Designing a minibinder against a Streptomyces PNKP phosphatase domain protein

The target is a polynucleotide kinase (PNKP) phosphatase domain-containing protein from Streptomyces.

Target sequence, possibly a single domain of the protein: MTAEWLNDEPPVAPYVADPALPAAVMCDIDGTLALTGDRHVYDFTRCGVDLLNEPVRYALDAFRRAEGDTIVLLSGRSEDHRAETEEWLARHEVPYDELWMRASGDQRRDDVVKAELFDAHVRHRYAVRMSLDDRDRVVAVWRRMGLPTWQVNYGDF

Starting binder sequence: MARDDRYRREIRGAFISLMRSEVENFRRKMRRAERGEYRKVAREFRRKVRDQAATFPYLIRRR

All structures here are computed, and every effect on binding is a prediction that no experiment has checked.

Round 1. Changing binder Lys48 to Ile is predicted to weaken binding relative to the starting design, which serves as the first reference. The lysine, in the binder's second helix, lies against target Gln151 and Tyr154. The variant cannot be placed reliably on the target, so its contacts are unknown, though in this sequence a long, flexible side chain may suit those polar neighbors better. The change is dropped.

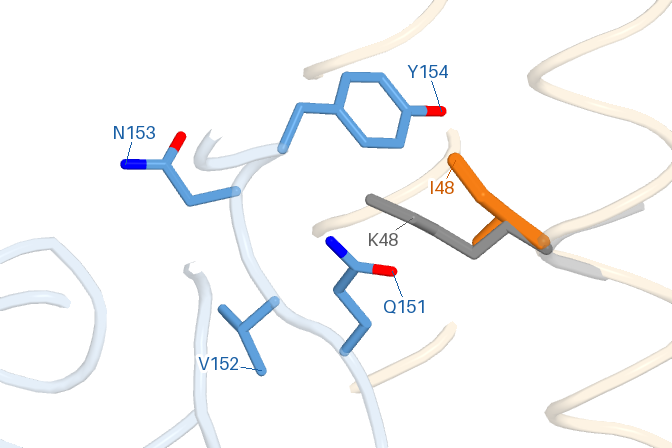
Lys48 to Ile, overlaid on the reference pose, with the old side chain in gray, the new one in orange and target Gln151, Val152, Asn153 and Tyr154 in blue. In every panel, a dashed line is a polar contact in that particular model; the text goes by what most predictions agree on, which may be fewer bonds.

Round 2. Ile11 to Val and Leu18 to Arg, both in the binder's first helix, together give a large predicted loss. In the reference, Ile11 touches target Phe63 and Ala66, while Leu18 sits among target Val56, Ala59, Leu132 and Trp150. No dependable pose emerges for the variant. Burying a charge in that nonpolar patch is a plausible cause, but the valine may also contribute, and neither change is kept.

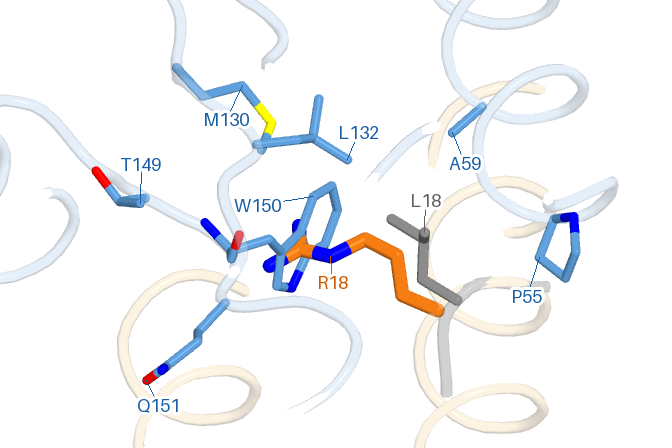
Leu18 to Arg, overlaid on the reference pose near target Ala59, Leu132 and Trp150.

Round 3. With Ile11 to His, the design is expected to be a much weaker binder. The isoleucine offers plain hydrocarbon to target Phe63 and Ala66, and a polar imidazole ring probably matches them poorly, although the modeled complex is too uncertain to show this. Ile11 stays.

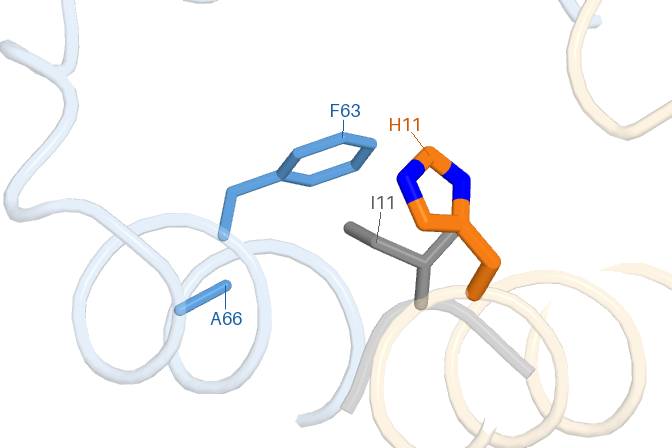
Ile11 to His, overlaid on the reference pose beside target Phe63 and Ala66.

Round 4. Binder Glu10 to Lys is predicted to be very harmful. This first-helix glutamate rests on target Ala62, Arg65 and Ala66 and forms a salt bridge with the arginine. The variant has no trustworthy pose, but reversing the charge would presumably turn attraction into repulsion. The reference stands.

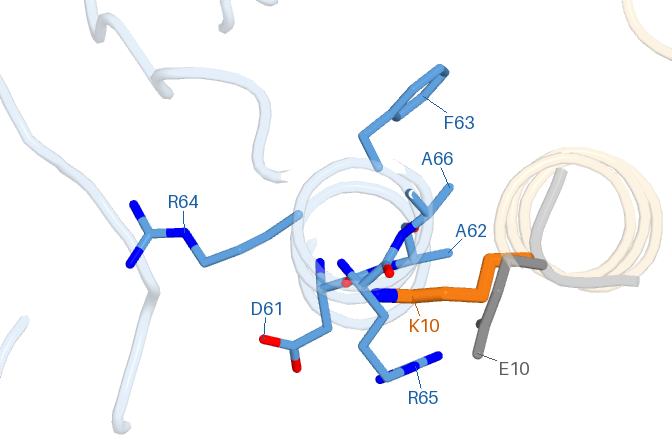
Glu10 to Lys, overlaid on the reference pose near target Ala62, Arg65 and Ala66.

Round 5. Phe45 to Thr with Gln52 to Trp, in the binder's second helix, is inferior by the score. Phe45 only grazes target Tyr154, whereas Gln52 lies on target Trp150 and hydrogen bonds to the backbone of target Gln151. A bulky indole may be unable to replace that amide, but the variant's placement is uncertain and the two effects cannot be separated. Both changes are discarded.

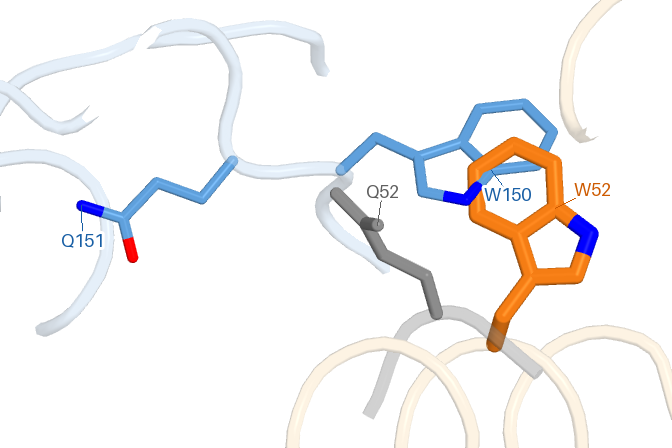
Gln52 to Trp, overlaid on the reference pose beside target Trp150 and Gln151.

Round 6. Binder Leu18 to Val is predicted to strengthen binding. Leucine reaches target Val56, Ala59, Leu132 and Trp150, and valine retains only Trp150. That tryptophan, however, gains a contact with binder Ala14 and a hydrogen bond with binder Thr55, while binder Arg6 no longer sits near the like charge of target Arg65. A smaller side chain that is still nonpolar may let the helices settle more favorably. This design becomes the reference.

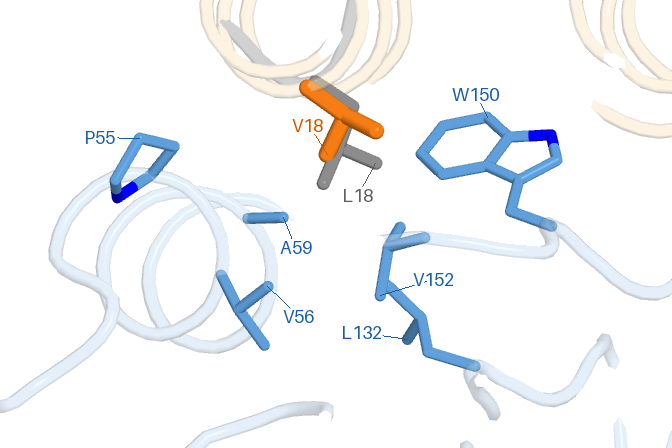
Leu18 to Val, with target Val56, Ala59, Leu132 and Trp150.

Round 7. Combining Phe15 to Ile with Lys48 to Ser in the binder brings a large predicted loss. In the reference, Phe15 of the first helix leans on target Trp150, and Lys48 meets target Gln151 and Tyr154. Shrinking both side chains may remove support from both helices, but with no reliable pose the cause remains open. Neither change is carried forward.

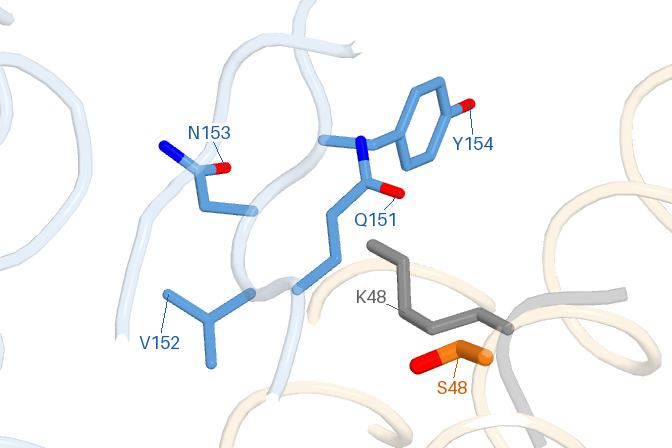
Lys48 to Ser, overlaid on the reference pose near target Gln151, Asn153 and Tyr154.

Round 8. Binder Glu10 to His is predicted to be harmful. Histidine still touches target Arg65 and Ala66 but gives up the salt bridge and the contact with target Ala62. Elsewhere, binder Ala14 reaches target Phe63 and binder Ser21 hydrogen bonds to target Asn53, while binder Lys29 leaves target Tyr154. The additions apparently fail to repay the lost charge pair, and Glu10 is retained.

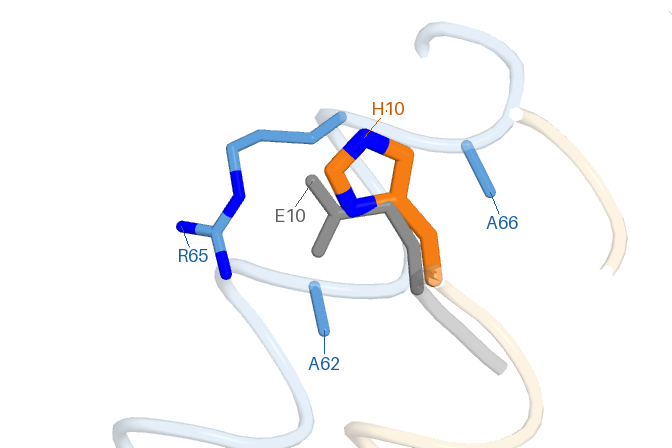
Glu10 to His, with target Ala62, Arg65 and Ala66.

Round 9. The variant carrying Glu10 to Tyr is expected to be a far weaker binder. Tyrosine covers target Ala62, Arg65 and Ala66 just as glutamate does, and binder Thr55 adds packing against target Trp150, yet the salt bridge is gone. Taken with the lysine and histidine results, this suggests that position 10 depends on negative charge more than on surface coverage. The reference is unchanged.

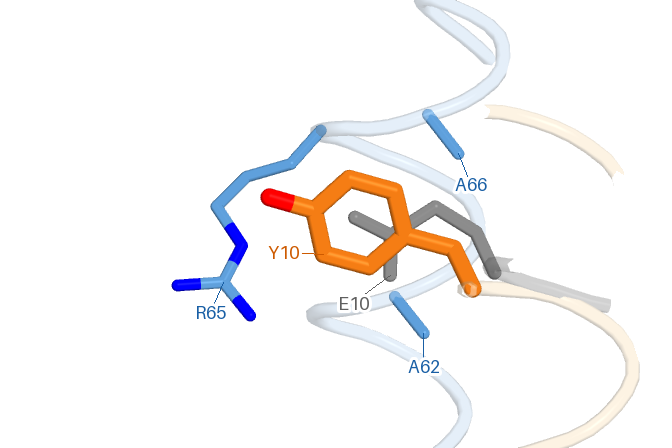
Glu10 to Tyr, beside target Ala62, Arg65 and Ala66.

Round 10. Ser21 to Ile, in the binder's first helix, yields a predicted gain. Serine touches only target Pro55, while isoleucine spans target Pro55 and Val152, a nonpolar pair that probably favors the larger hydrocarbon. Binder Ala14 and Thr55 also gain packing on target Phe63 and Trp150, respectively, although binder Glu22, Lys29 and Lys48 lose theirs on target Val152, Tyr154 and Gln151. Ile21 joins Val18 in the reference.

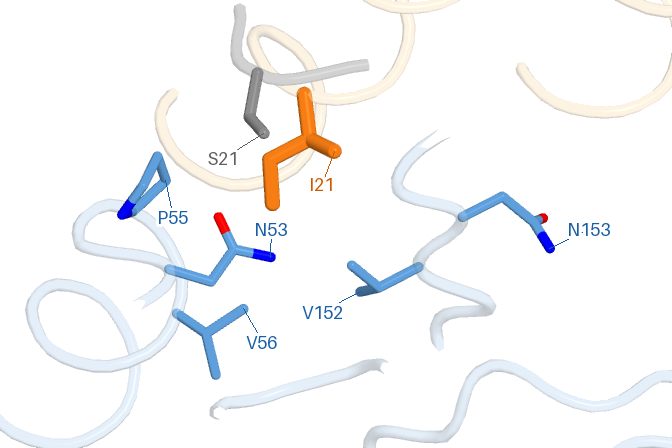
Ser21 to Ile, with target Asn53, Pro55 and Val152.

Round 11. Glu44 to Tyr, in the binder's second helix, is far inferior by the score. The glutamate has no consistent partner, whereas tyrosine hydrogen bonds to target Asp136 and lies against it and target Tyr154 and Phe157. The whole binder shifts, however: its first helix makes different contacts, and Glu10 loses its packing on target Arg65 and Ala66. The new local contacts seem to come at the expense of the overall fit, and the change is dropped.

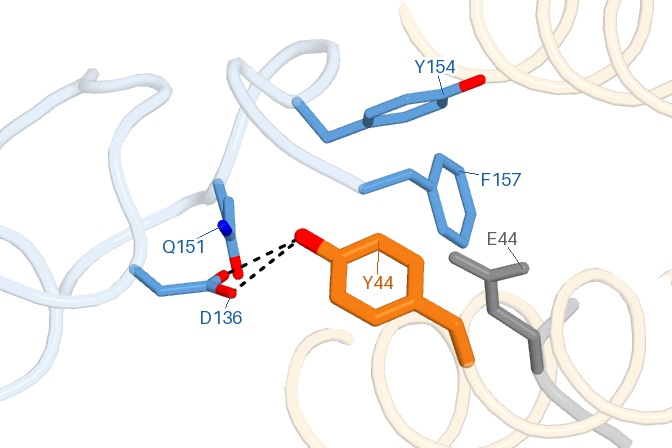
Glu44 to Tyr, with target Asp136, Tyr154 and Phe157.

Round 12. Binder Glu22 to Val and Gln52 to Asn are together predicted to be helpful. In the first helix, position 22 trades a hydrogen bond to the backbone of target Asn153 for nonpolar contact with target Val152. The shorter amide at position 52 keeps the contact with target Trp150 and the bond to the target Gln151 backbone, and adds packing on Gln151 and a hydrogen bond to target Arg143. Binder Lys29 and Lys48 also regain target Tyr154 and Gln151, respectively. Either change could be responsible, and both enter the reference.

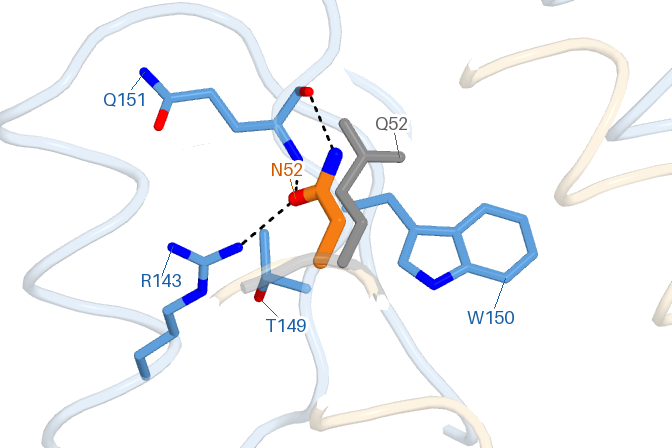
Gln52 to Asn, with target Arg143, Trp150 and Gln151.

Round 13. Thr55 to Phe, in the binder's second helix, leaves predicted binding about the same. Threonine touches target Pro148 and Trp150 and hydrogen bonds to the latter, while phenylalanine keeps only the proline. A new hydrogen bond between the backbone of binder Asn52 and target Trp150 may compensate. The reference keeps Thr55.

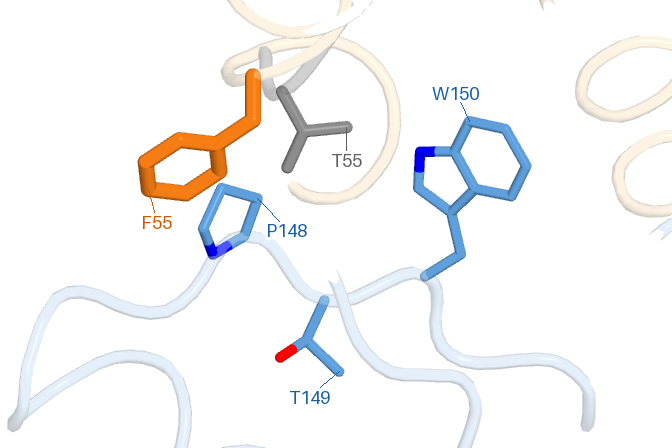
Thr55 to Phe, with target Pro148, Thr149 and Trp150.

Round 14. Binder Asp51 to Glu is predicted to be harmless but offers no advantage. Either acid forms a salt bridge from the second helix to target Arg143, so the pairing appears to tolerate an extra methylene group. Asp51 stays.

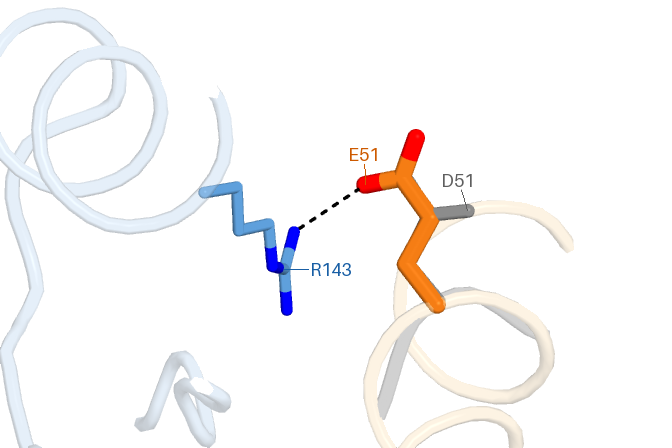
Asp51 to Glu, beside target Arg143.

Round 15. Lys29 to His, in the binder's first helix, is about level with the reference by the score. Contact at this position moves from target Tyr154 to target Phe157, and binder Lys48 gains a salt bridge with target Asp136. The rearrangement seems to be an even trade, and it is not adopted.

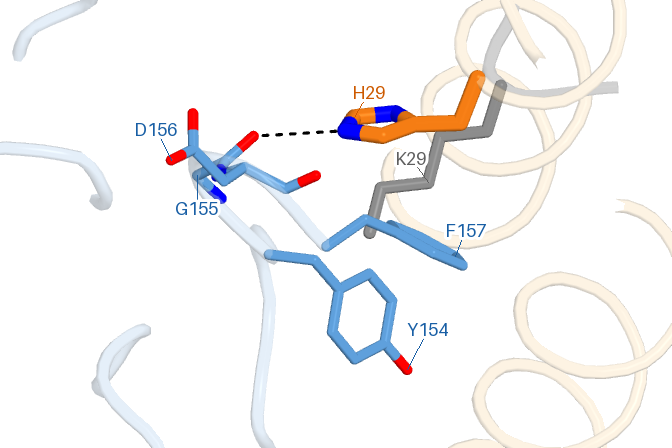
Lys29 to His, with target Tyr154, Asp156 and Phe157.

Round 16. Binder Phe45 to Lys together with Arg62 to Leu is predicted to weaken binding. Position 45 has no lasting contact with the target in either form. Arg62, in a binder loop, forms a salt bridge with target Glu67, whereas leucine merely brushes target Arg129. Losing that bridge may outweigh new contacts from binder Phe26 to target Tyr154 and from binder Lys48 to target Asp136, though Lys45 could also disturb the binder's own fold. Both changes are set aside.

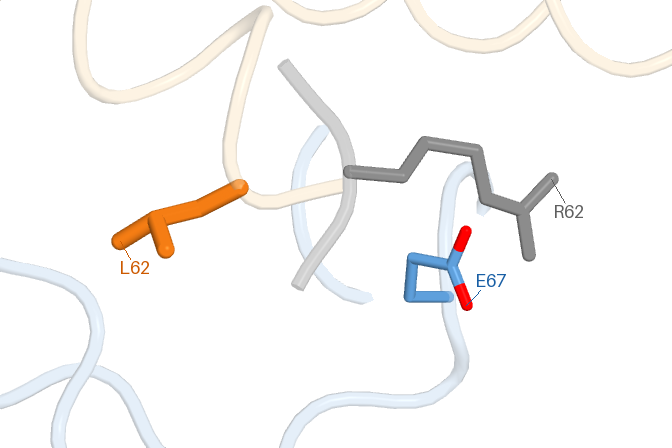
Arg62 to Leu, beside target Glu67.

Round 17. Pairing Ala14 to Ser with Arg62 to Gln in the binder results in a predicted loss. Serine keeps the first helix's contacts with target Ala59 and Trp150 and adds target Tyr58, but brings a hydroxyl into largely nonpolar surroundings. Glutamine forfeits the salt bridge to target Glu67. Hydrogen bonds from binder Tyr7 to target Arg129 and from binder Ser17 to the target Pro55 backbone also disappear. The missing bridge is shared with the previous round, which implicates it without isolating it. The reference holds.

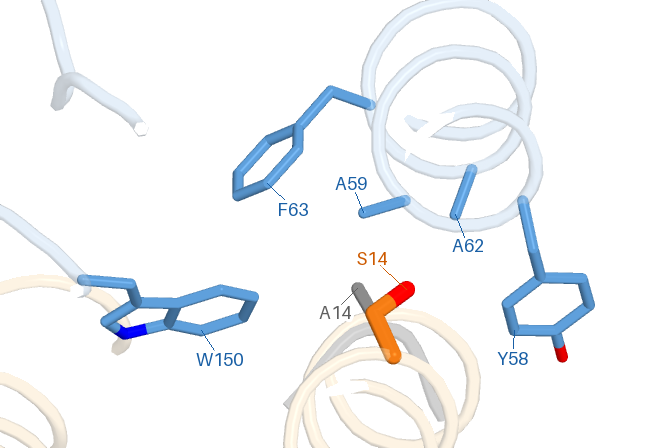
Ala14 to Ser, with target Tyr58, Ala59 and Trp150.

Round 18. With Phe15 to Tyr and Lys48 to Ile, the design is expected to be a stronger binder. Tyrosine preserves the aromatic contact with target Trp150. Isoleucine stays on target Gln151 but loses the lysine's contact with target Tyr154 and its hydrogen bond to the target Asn153 backbone. Other residues engage that loop instead: binder Asn25 bonds to the backbone of target Val152 and touches Asn153, and the backbone of binder Val41 bonds to Tyr154, although binder Ile21 leaves Val152. Since Lys48 to Ile alone is a predicted loss in round 1, the difference may lie in Tyr15 or in the changes adopted since. Both changes pass into the reference.

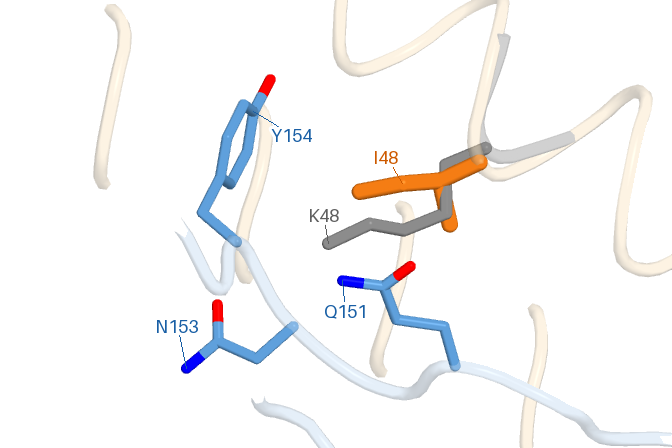
Lys48 to Ile, with target Gln151, Asn153 and Tyr154.

Round 19. Val41 to Leu, in the binder's second helix, is predicted to be neutral. Both residues lie against target Tyr154 and hydrogen bond to it through their backbone, which probably explains why the longer side chain matters so little. Val41 is retained.

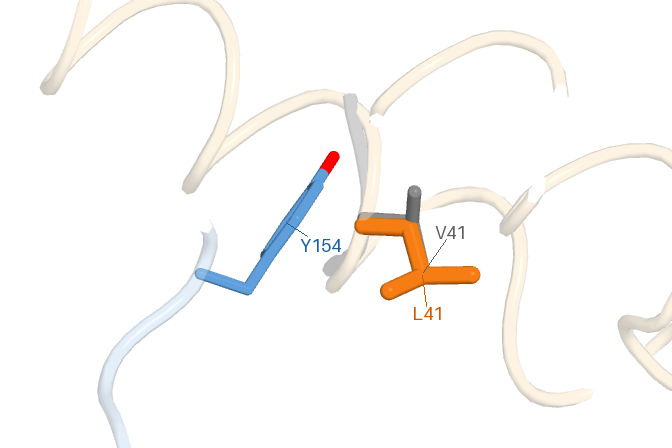
Val41 to Leu, beside target Tyr154.

The best design overall is the reference from round 18, carrying Phe15 to Tyr, Leu18 to Val, Ser21 to Ile, Glu22 to Val, Lys48 to Ile and Gln52 to Asn. It is expected to be a far stronger binder than the starting design, and its interface is modeled with confidence.

Final binder sequence: MARDDRYRREIRGAYISVMRIVVENFRRKMRRAERGEYRKVAREFRRIVRDNAATFPYLIRRR

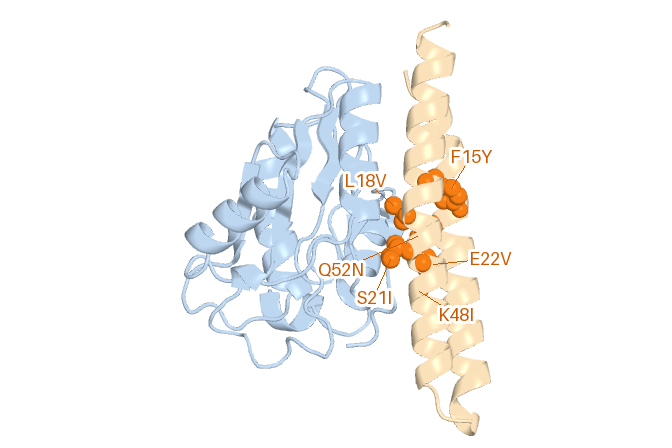
The whole final complex, with the target in pale blue, the binder in pale orange and the side chains that differ from the start as orange spheres.

The predictions favor a binder whose first helix presents a closely fitted, mostly nonpolar face. Binder Ile11 meets target Phe63, while a small Ala14, an aromatic residue at 15 and a compact Val18 gather around target Trp150. Binder Ile21 and Val22 extend the face to target Pro55 and Val152. Of the adopted changes, only Val18 and Ile21 show a predicted gain on their own; the others are supported as pairs.

Around this core, the models favor complementary charges and hydrogen bonds. The clearest preference is for an acid at binder position 10, opposite target Arg65. Either acid serves at binder position 51 against target Arg143, and an arginine at binder position 62 is probably worth keeping, although its bridge to target Glu67 is not among the final design's contacts. Binder Asn52 links target Arg143, Trp150 and Gln151, while binder Asn25 and the Val41 backbone hold the target loop from Val152 to Tyr154. Binder positions 29, 41 and 55 tolerate the alternatives tried, and the outcome with isoleucine at 48 depends on the accompanying sequence.

The predictions argue against removing the negative charge at binder position 10, placing histidine at 11, or adding a tyrosine at 44 that displaces the binder. With less certainty, because the changes come in pairs, they also disfavor a charge at 18, a polar side chain at 14, loss of the ring at 15 and a bulky residue at 52.